# A minibinder for Aquifex aeolicus aq_1241, side chain by side chain

Our target is the uncharacterized protein aq_1241 from Aquifex aeolicus: MKWIFLLLSLLIYSCQELPKKYQTPEGKKILEKYKKQYVKGVVILDDKLKEKIPKGERYLIIAVMKEGSSRPVAVLRVKNPDFPYRFKITGKHKIVPEDFIEGKLMLTARISKEPTAGFKRGDLYGFAQAQAGDEDVKILINQVFEEKEK

Our starting design is a minibinder of 71 residues: PSAKEVKKFMKKTIKKSKNPKKALNKFVKIISKLLDSSPGPAADYYEELFFFLVEIKFDIDDGDFDADDDQ

The predicted pose of the binder on its target:
């Protein structure tokens, strides 16, 4: 019930701001941000790790983190990938639809036998920094995740 | 409530929904706000819930998530 009033508040706020924002240099920057809400690149597997790929069913999970965020803004999962793996991450892959893929990004790619979002012992992974709108990001998978024993 | 109890509740609610993706989107919105605004140990709790919802999203996207059509 109270959600209706919150939604009405957001709608009123949005209507009042949109025309002025789009008529200014700041408004142009916002429109460009919408246009650059994507990242393209390739995931490359380090030759030293080829023999460590899980046998059988395996997943490539690519997560996009915004600078300063504690969670991914977007995630792509691929079953039984071939490497090098070319990817395009767009708003379709966002977890929270209202989030923006914007600014400085950290991309994580990992290979796992589990289709889970969390890292597992033996997962192969790598990182890359990027900007929203980059089209030639290279993510080198060159590490093995090792969880300390409890 | 425990993370296990909340996960069970969220999954059951999404399964019974006429539109599982819409129900999922409501949960991810709530959990993401709580995760973003929570310190230390509370963040760990909401992070676990958030990643559970990501796993449900994967299942829905792959066509592996059955809607509950109970009888």
């Amino acid at each position: 019930m109270k959600w209706i009033f919150l939604l009405l508040s957001l709608l009123i706020y949005s209507c009042q701001e949109l025309p002025k924002k789009y008529q200014t240099p700041e408004g142009k920057k916002i429109l460009e941000k919408y246009k650059k809400q994507y990242v393209k690149g390739v995931v490359i597997l380090d030759d030293k790790l080829k023999e460590k790929i899980p046998k059988g069913e395996r997943y490539l999970i690519i997560a996009v983190m915004k600078e300063g965020s504690s969670r991914p803004v977007a995630v792509l999962r691929v079953k039984n990938p071939d490497f090098p793996y070319r990817f395009k991450i767009t708003g379709k892959h966002k977890i929270v639809p209202e989030d923006f893929i914007e600014g400085k990004l950290m991309l994580t790619a990992r290979i796992s036998k589990e289709p889970t979002a969390g890292f597992k012992r033996g997962d192969l992974y790598g990182f890359a920094q990027a900007q929203a709108g980059d089209e030639d990001v290279k993510i080198l998978i060159n590490q093995v995740f090792e969880e300390k024993e409890k | 409530p425990s993370a296990k109890e909340v996960k069970k509740f969220m999954k059951k609610t999404i399964k019974k929904s006429k539109n599982p993706k819409k129900a999922l989107n409501k949960f991810v919105k709530i959990i993401s706000k709580l995760l973003d605004s929570s310190p230390g140990p509370a963040a760990d709790y909401y992070e676990e819930l958030f990643f559970f919802l990501v796993e449900i999203k994967f299942d829905i996207d792959d066509g592996d998530f059955d809607a509950d059509d109970d009888q």

Every structure and binding effect here is computed, and none is measured.

The binder meets the site with two helices. Helix 2 lies against target R71 and the loop running from target I95 to P97. Helix 3 shares target R71 and I95, and also covers target P72, T116 and A117 in loops and target V75 and R77 on a strand. Target residues are always labeled as such; all others are the binder's. Each mutant is made from, and compared with, the best design so far, which we call the current lead.

## The rim of the interface

V28, on helix 2, rests against target I95 and V96. Does V28→T improve binding? No, the prediction is a regression. Threonine keeps target I95 and hydrogen-bonds to its backbone, but loses target V96. A hydroxyl may be a poor substitute for a methyl beside this nonpolar loop.

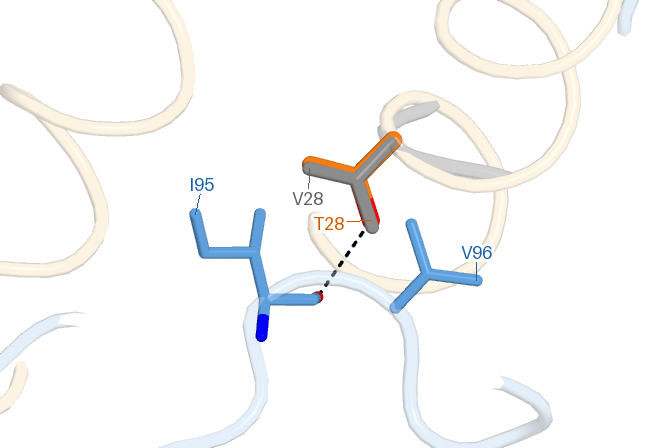
V28→T near target I95 and V96, with the old binder overlaid on the new pose, the old side chain gray, the new one orange and target residues blue. Each close-up shows one of several predicted models, with close polar atoms joined by dashes; the description keeps to bonds found in a majority of the models.

D59, on helix 3, only grazes target R77. What does D59→Y do to complex formation? It is predicted to be disfavored. Tyrosine reaches target P115, but helix 2 loses contacts with target V96 and P97. Removing a negative charge near an arginine may also cost something.

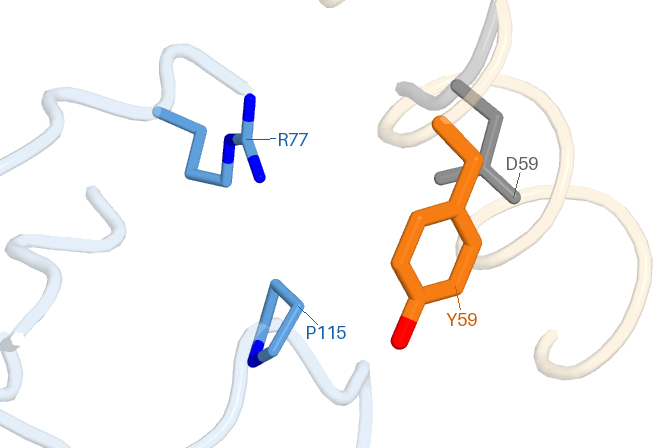
D59→Y with target R77 and P115.

N25 touches target P97, V28 target I95 and V96, and L35 target R71. Does N25→D/V28→A/L35→Y bind more tightly? Yes, it is predicted to, and it becomes the current lead. D25 keeps target P97, A28 keeps target I95, and Y35 adds a hydrogen bond to target S70 while lying against target R71. That bond plausibly helps, though we cannot divide the credit among three mutations.

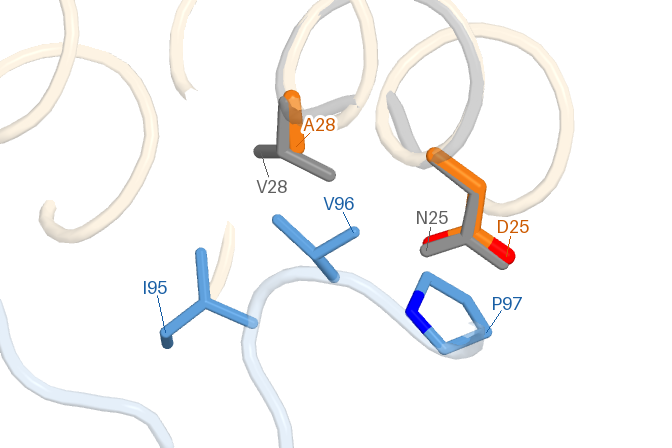
V28→A and N25→D with target I95, V96 and P97, the old binder overlaid on the new pose.

K29 brushes target S14, C15, V96 and E98. Does K29→W leave binding better or worse? Neither; predicted binding is about equal, so lysine stays. Tryptophan settles against target V96 and E98, but helix 3 loses contacts with target R71, T116 and A117. The gains and losses may cancel.

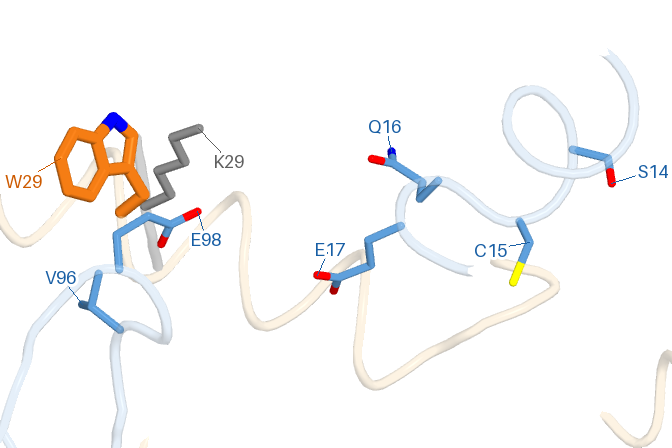
K29→W with target S14, C15, V96 and E98.

K33 has no lasting contact with the target. Is K33→L an improvement? No, modeled binding is neither better nor worse, and the lead stands. Leucine finds no partner either, which probably explains the indifference, although contacts elsewhere with target V75 and R77 slip.

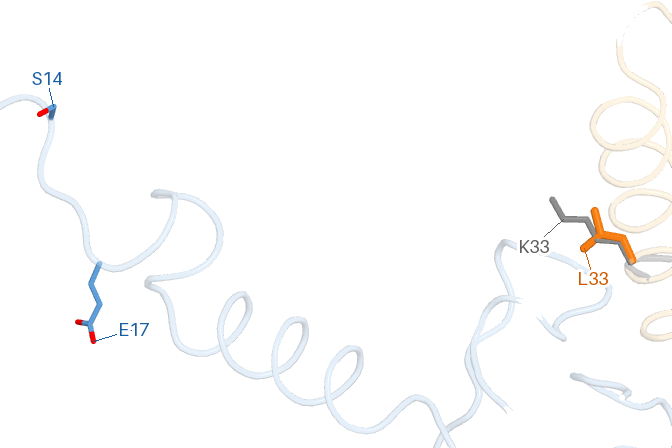
K33→L with target S14 and E17.

L24 also lacks a steady partner on the target. How does L24→H affect complex formation? It is predicted to be favored, and H24 joins the current lead. Histidine merely skims target I95, so the contacts do not explain this gain.

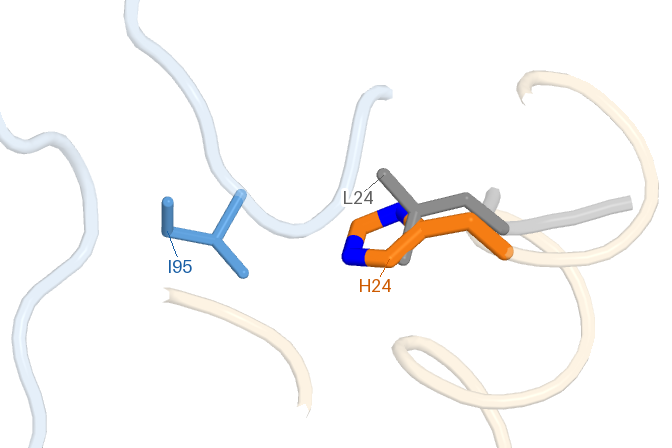
L24→H with target I95.

## The face over target R71, I95 and R77

K29 now touches target V96 and E98, F50 sits among target R71, P72 and I95, and F58 covers target V75 and R77. Does K29→R/F50→D/F58→H bind more tightly? No, predicted binding is far weaker, and the binder cannot be placed reliably. Putting a charge where F50 meets nonpolar surface is a likely cause, but no mutation is tested alone.

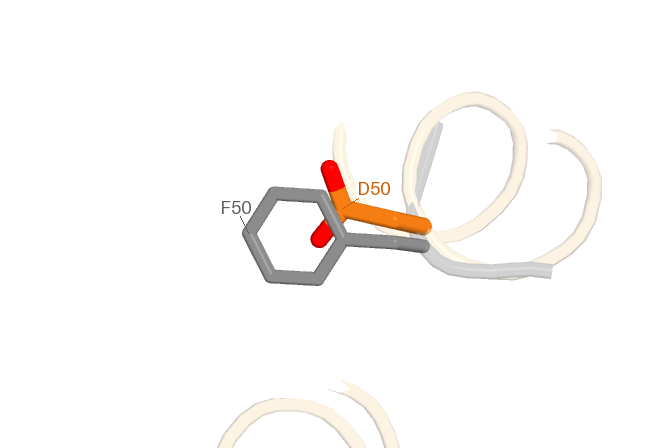
F50→D, with the old binder overlaid on the new pose and no target residue close enough to draw.

Y35 hydrogen-bonds to target S70, while F50 and F51 both lean on target P72. Is Y35→Q/F50→E/F51→T better or worse? Far worse in the prediction, with no dependable arrangement of the complex. Three aromatic rings give way to polar groups, which probably strips away much of the fitted surface.

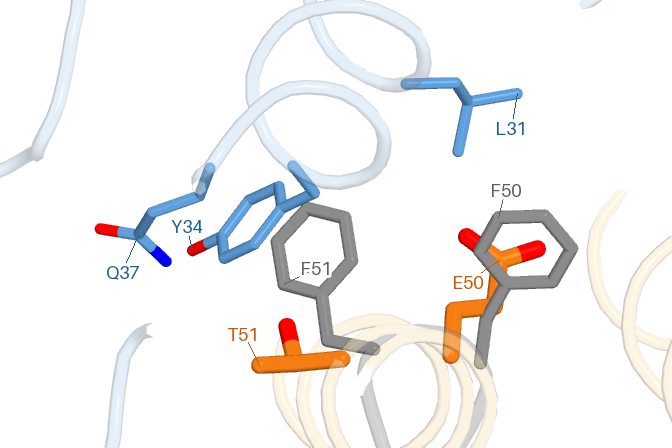
F50→E and F51→T with target L31, Y34 and Q37, the old binder overlaid on the new pose.

F58 lies across target V75 and R77. Does adding just a hydroxyl, F58→Y, improve binding? No, it is a predicted regression. Tyrosine retains both partners, and a backbone hydrogen bond with target R77 appears, so the contacts leave the loss unexplained. Perhaps the hydroxyl is awkward to accommodate against this strand.

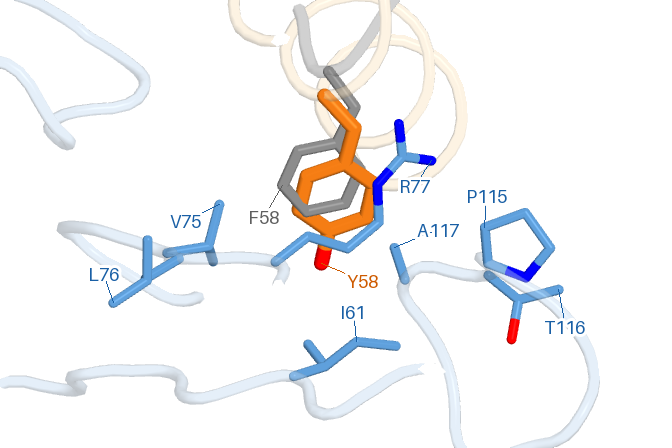
F58→Y with target I61, V75, R77 and P115 to A117.

S32 touches target R71, Y35 engages target S70 and R71, and K57 lies along target I95 while hydrogen-bonding to the backbone of target K92. What does S32→E/Y35→T/K57→E do to complex formation? It is predicted to be strongly disfavored, and no trustworthy pose emerges. Threonine probably lacks tyrosine's reach, and glutamate cannot donate lysine's hydrogen bond.

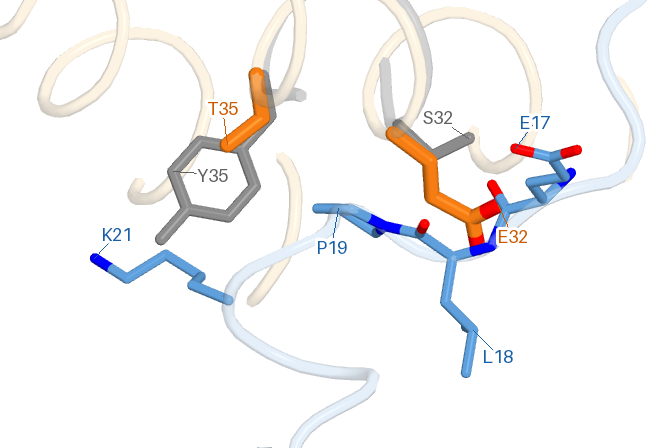
S32→E and Y35→T with target E17, L18, P19 and K21, the old binder overlaid on the new pose.

D36 forms a salt bridge with target R71, F50 meets target R71, P72 and I95, and V54 nestles among target V75, I95 and A117. Does D36→Y/F50→E/V54→Q tighten binding? No, computed binding is far weaker, and the binder's position is uncertain. Losing a charge pair while making the nonpolar center polar is presumably too much.

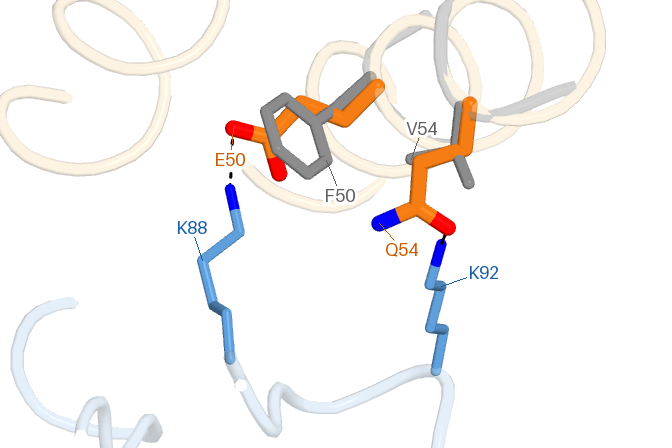
F50→E and V54→Q with target K88 and K92, the old binder overlaid on the new pose.

E47 has no steady partner, F50 contacts target R71, P72 and I95, and F58 contacts target V75 and R77. Does E47→R/F50→Y/F58→M leave binding better or worse? Far better, by prediction, and it becomes the current lead. Y50 preserves the ring's contacts and adds hydrogen bonds to target R71 and the backbone of target P72. M58 keeps its partners, adding target A117 and a backbone hydrogen bond with target R77, while R47 only grazes target S70. A well-placed hydroxyl and a flexible nonpolar chain seem the likeliest contributors, though neither is isolated.

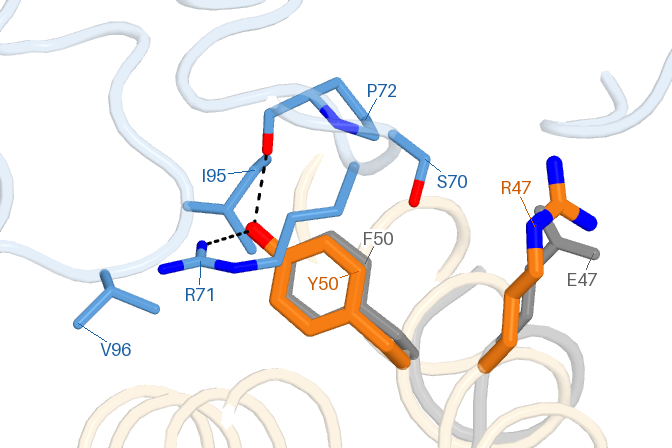
F50→Y and E47→R with target S70, R71, P72, I95 and V96.

D36 pairs with target R71, E55 touches target T116, and K57 holds target I95 and the backbone of target K92. Is D36→W/E55→I/K57→D an improvement? No, it is a large predicted regression, without a credible pose. Neither the salt bridge nor lysine's hydrogen bond can survive these replacements, which suggests that polar contacts help position the helices.

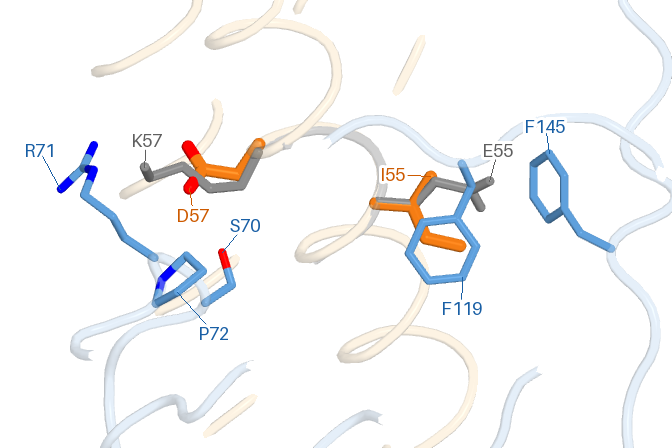
K57→D and E55→I with target S70, R71, P72, F119 and F145, the old binder overlaid on the new pose.

Y35 bonds to target S70, K57 bonds to the backbone of target K92, and M58 spans target V75, R77 and A117. How does Y35→L/K57→L/M58→P affect complex formation? It is predicted to be strongly disfavored, leaving no reliable contacts to inspect. The leucines cannot make those hydrogen bonds, and proline probably distorts helix 3. Since the starting design docks with L35, that mutation is unlikely to be the whole cause.

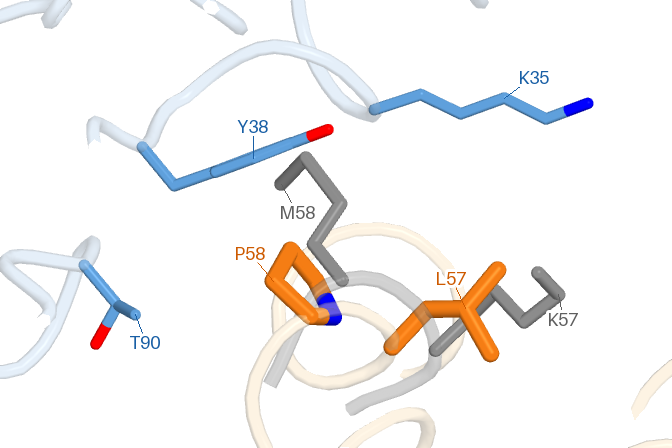
M58→P and K57→L with target K35, Y38 and T90, the old binder overlaid on the new pose.

## Helix 2 and the ends of helix 3

A28 touches target I95. Does restoring valine, A28→V, make binding tighter? No, predicted binding is essentially unchanged, and alanine stays. Valine regains target V96, while S32 loses target R71 and K57 loses its bond to target K92. Either small nonpolar residue seems to suit this position.

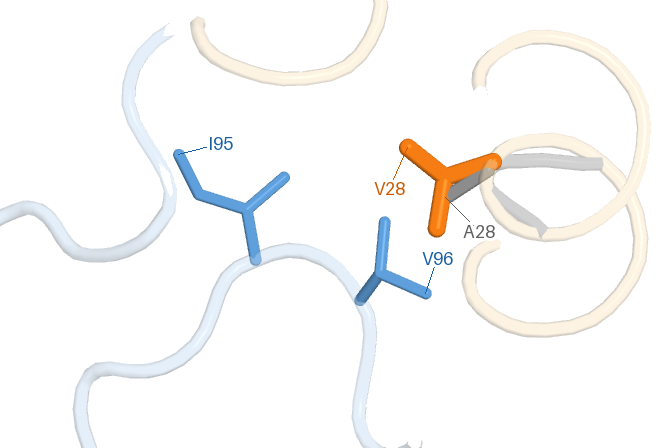
A28→V with target I95 and V96, the old binder overlaid on the new pose.

S32 sits against target R71, whereas A43 and D68 make no lasting target contact. Is S32→A/A43→G/D68→T better or worse? Neither; modeled binding looks about equal, so the lead is unchanged. A32 still touches target R71 and the other two remain unengaged, suggesting that the serine hydroxyl is dispensable.

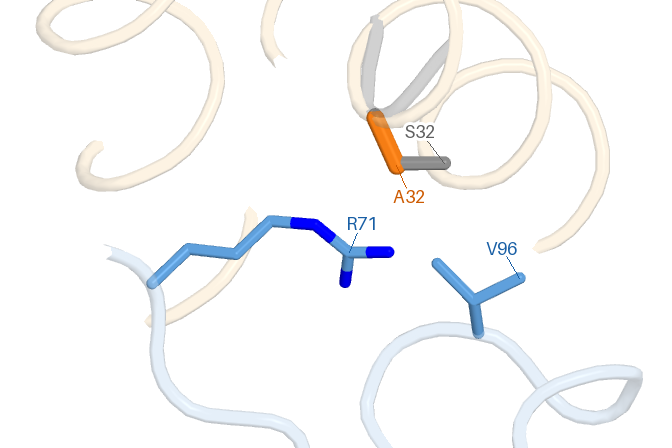
S32→A with target R71 and V96.

D25 touches target P97, M58 reaches target V75, R77 and A117, and D62 forms a salt bridge with target R77. Does D25→N/M58→L/D62→F improve binding? No, we get a predicted regression. N25 keeps its contact, but L58 loses target A117 and the backbone hydrogen bond, and F62 touches target R77 without pairing with its charge. A poorer fit around that arginine is a reasonable guess.

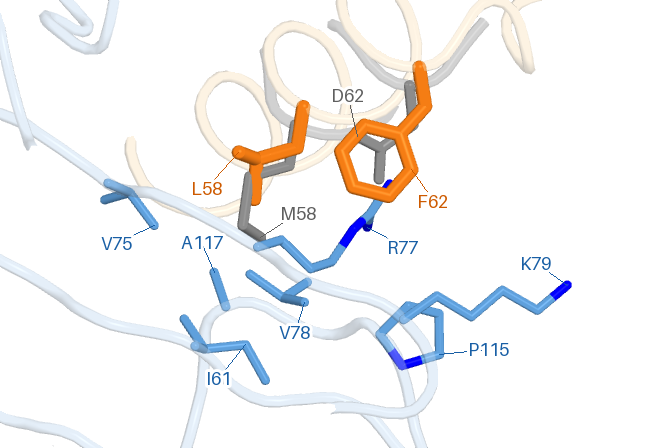
M58→L and D62→F with target I61, V75, R77 and A117.

S32 contacts target R71, D62 pairs with target R77, and F65, in the loop beyond helix 3, has no steady partner. What does S32→A/D62→N/F65→L do to complex formation? It is predicted to be slightly favored, making this mutant the current lead. A32 keeps its contact and L65 makes none. N62 hydrogen-bonds to both the backbone and side chain of target R77, D64 gains a salt bridge to that arginine, and M58 reaches target I61. This rearrangement may account for the small gain.

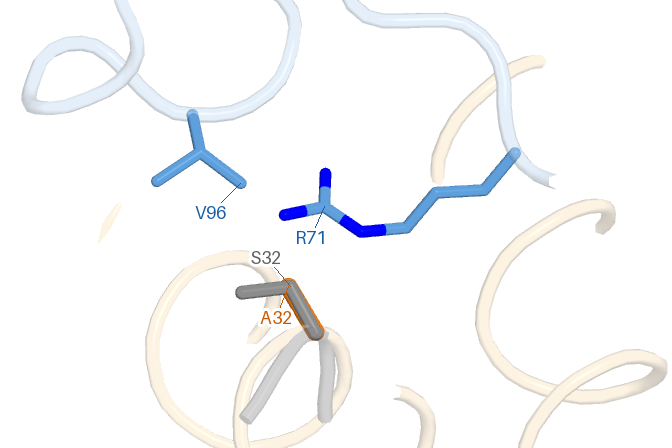
S32→A with target R71 and V96.

D25 rests on target P97, Y35 engages target S70 and R71, and D36 pairs with target R71. Does D25→W/Y35→T/D36→Q bind more tightly? No, predicted binding is far weaker. W25 still meets target P97, but T35 loses its hold and Q36 hardly reaches target R71. A32 also loses that arginine, and Y50 no longer lies against target P72. The likely trouble is a loosened grip on this whole loop.

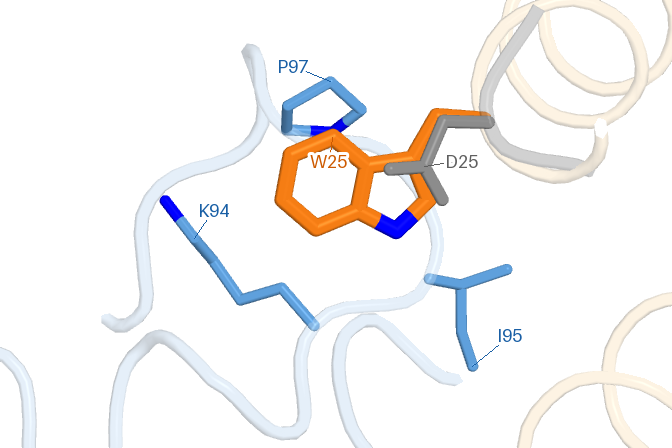
D25→W with target K94, I95 and P97.

## The interface as a whole

The best design overall carries L24→H/N25→D/V28→A/S32→A/L35→Y/E47→R/F50→Y/F58→M/D62→N/F65→L. It is predicted to bind far better than the start, and its interface is modeled with confidence.

Its sequence is: PSAKEVKKFMKKTIKKSKNPKKAHDKFAKIIAKLYDSSPGPAADYYRELYFFLVEIKMDIDNGDLDADDDQ

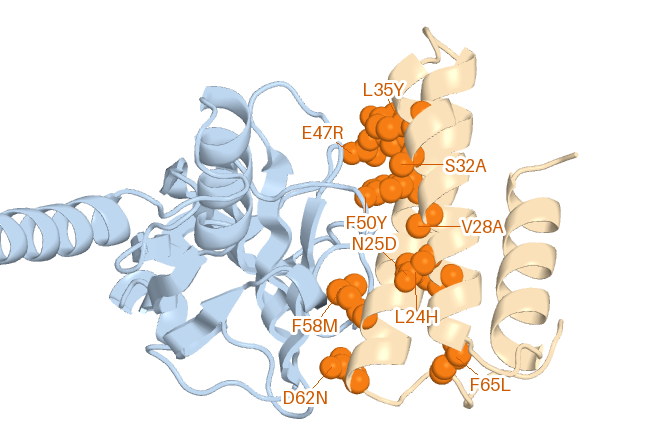
The final complex, with the target pale blue, the binder pale orange and the side chains that differ from the start as orange spheres.

So what does this target want? Around target S70, R71 and P72, the predictions favor tyrosines at binder positions 35 and 50, offering both a ring and a hydrogen bond, with an acid at 36 and F51 alongside. Over target V75, I95 and A117, they favor nonpolar side chains: alanine or valine at 28, valine at 54 and flexible methionine at 58. They also favor lysine at 57 for the backbone of target K92, and polar or acidic partners for target R77 at 59, 62 and 64. Histidine at 24 helps for no evident reason.

The predictions argue against threonine at 28 and tyrosine at 58 or 59. The largest losses come with acids at 50 or 57, proline at 58, or the removal of Y35 or D36. Those mutations always arrive alongside others, so take them as warnings about combinations whose individual costs remain unknown.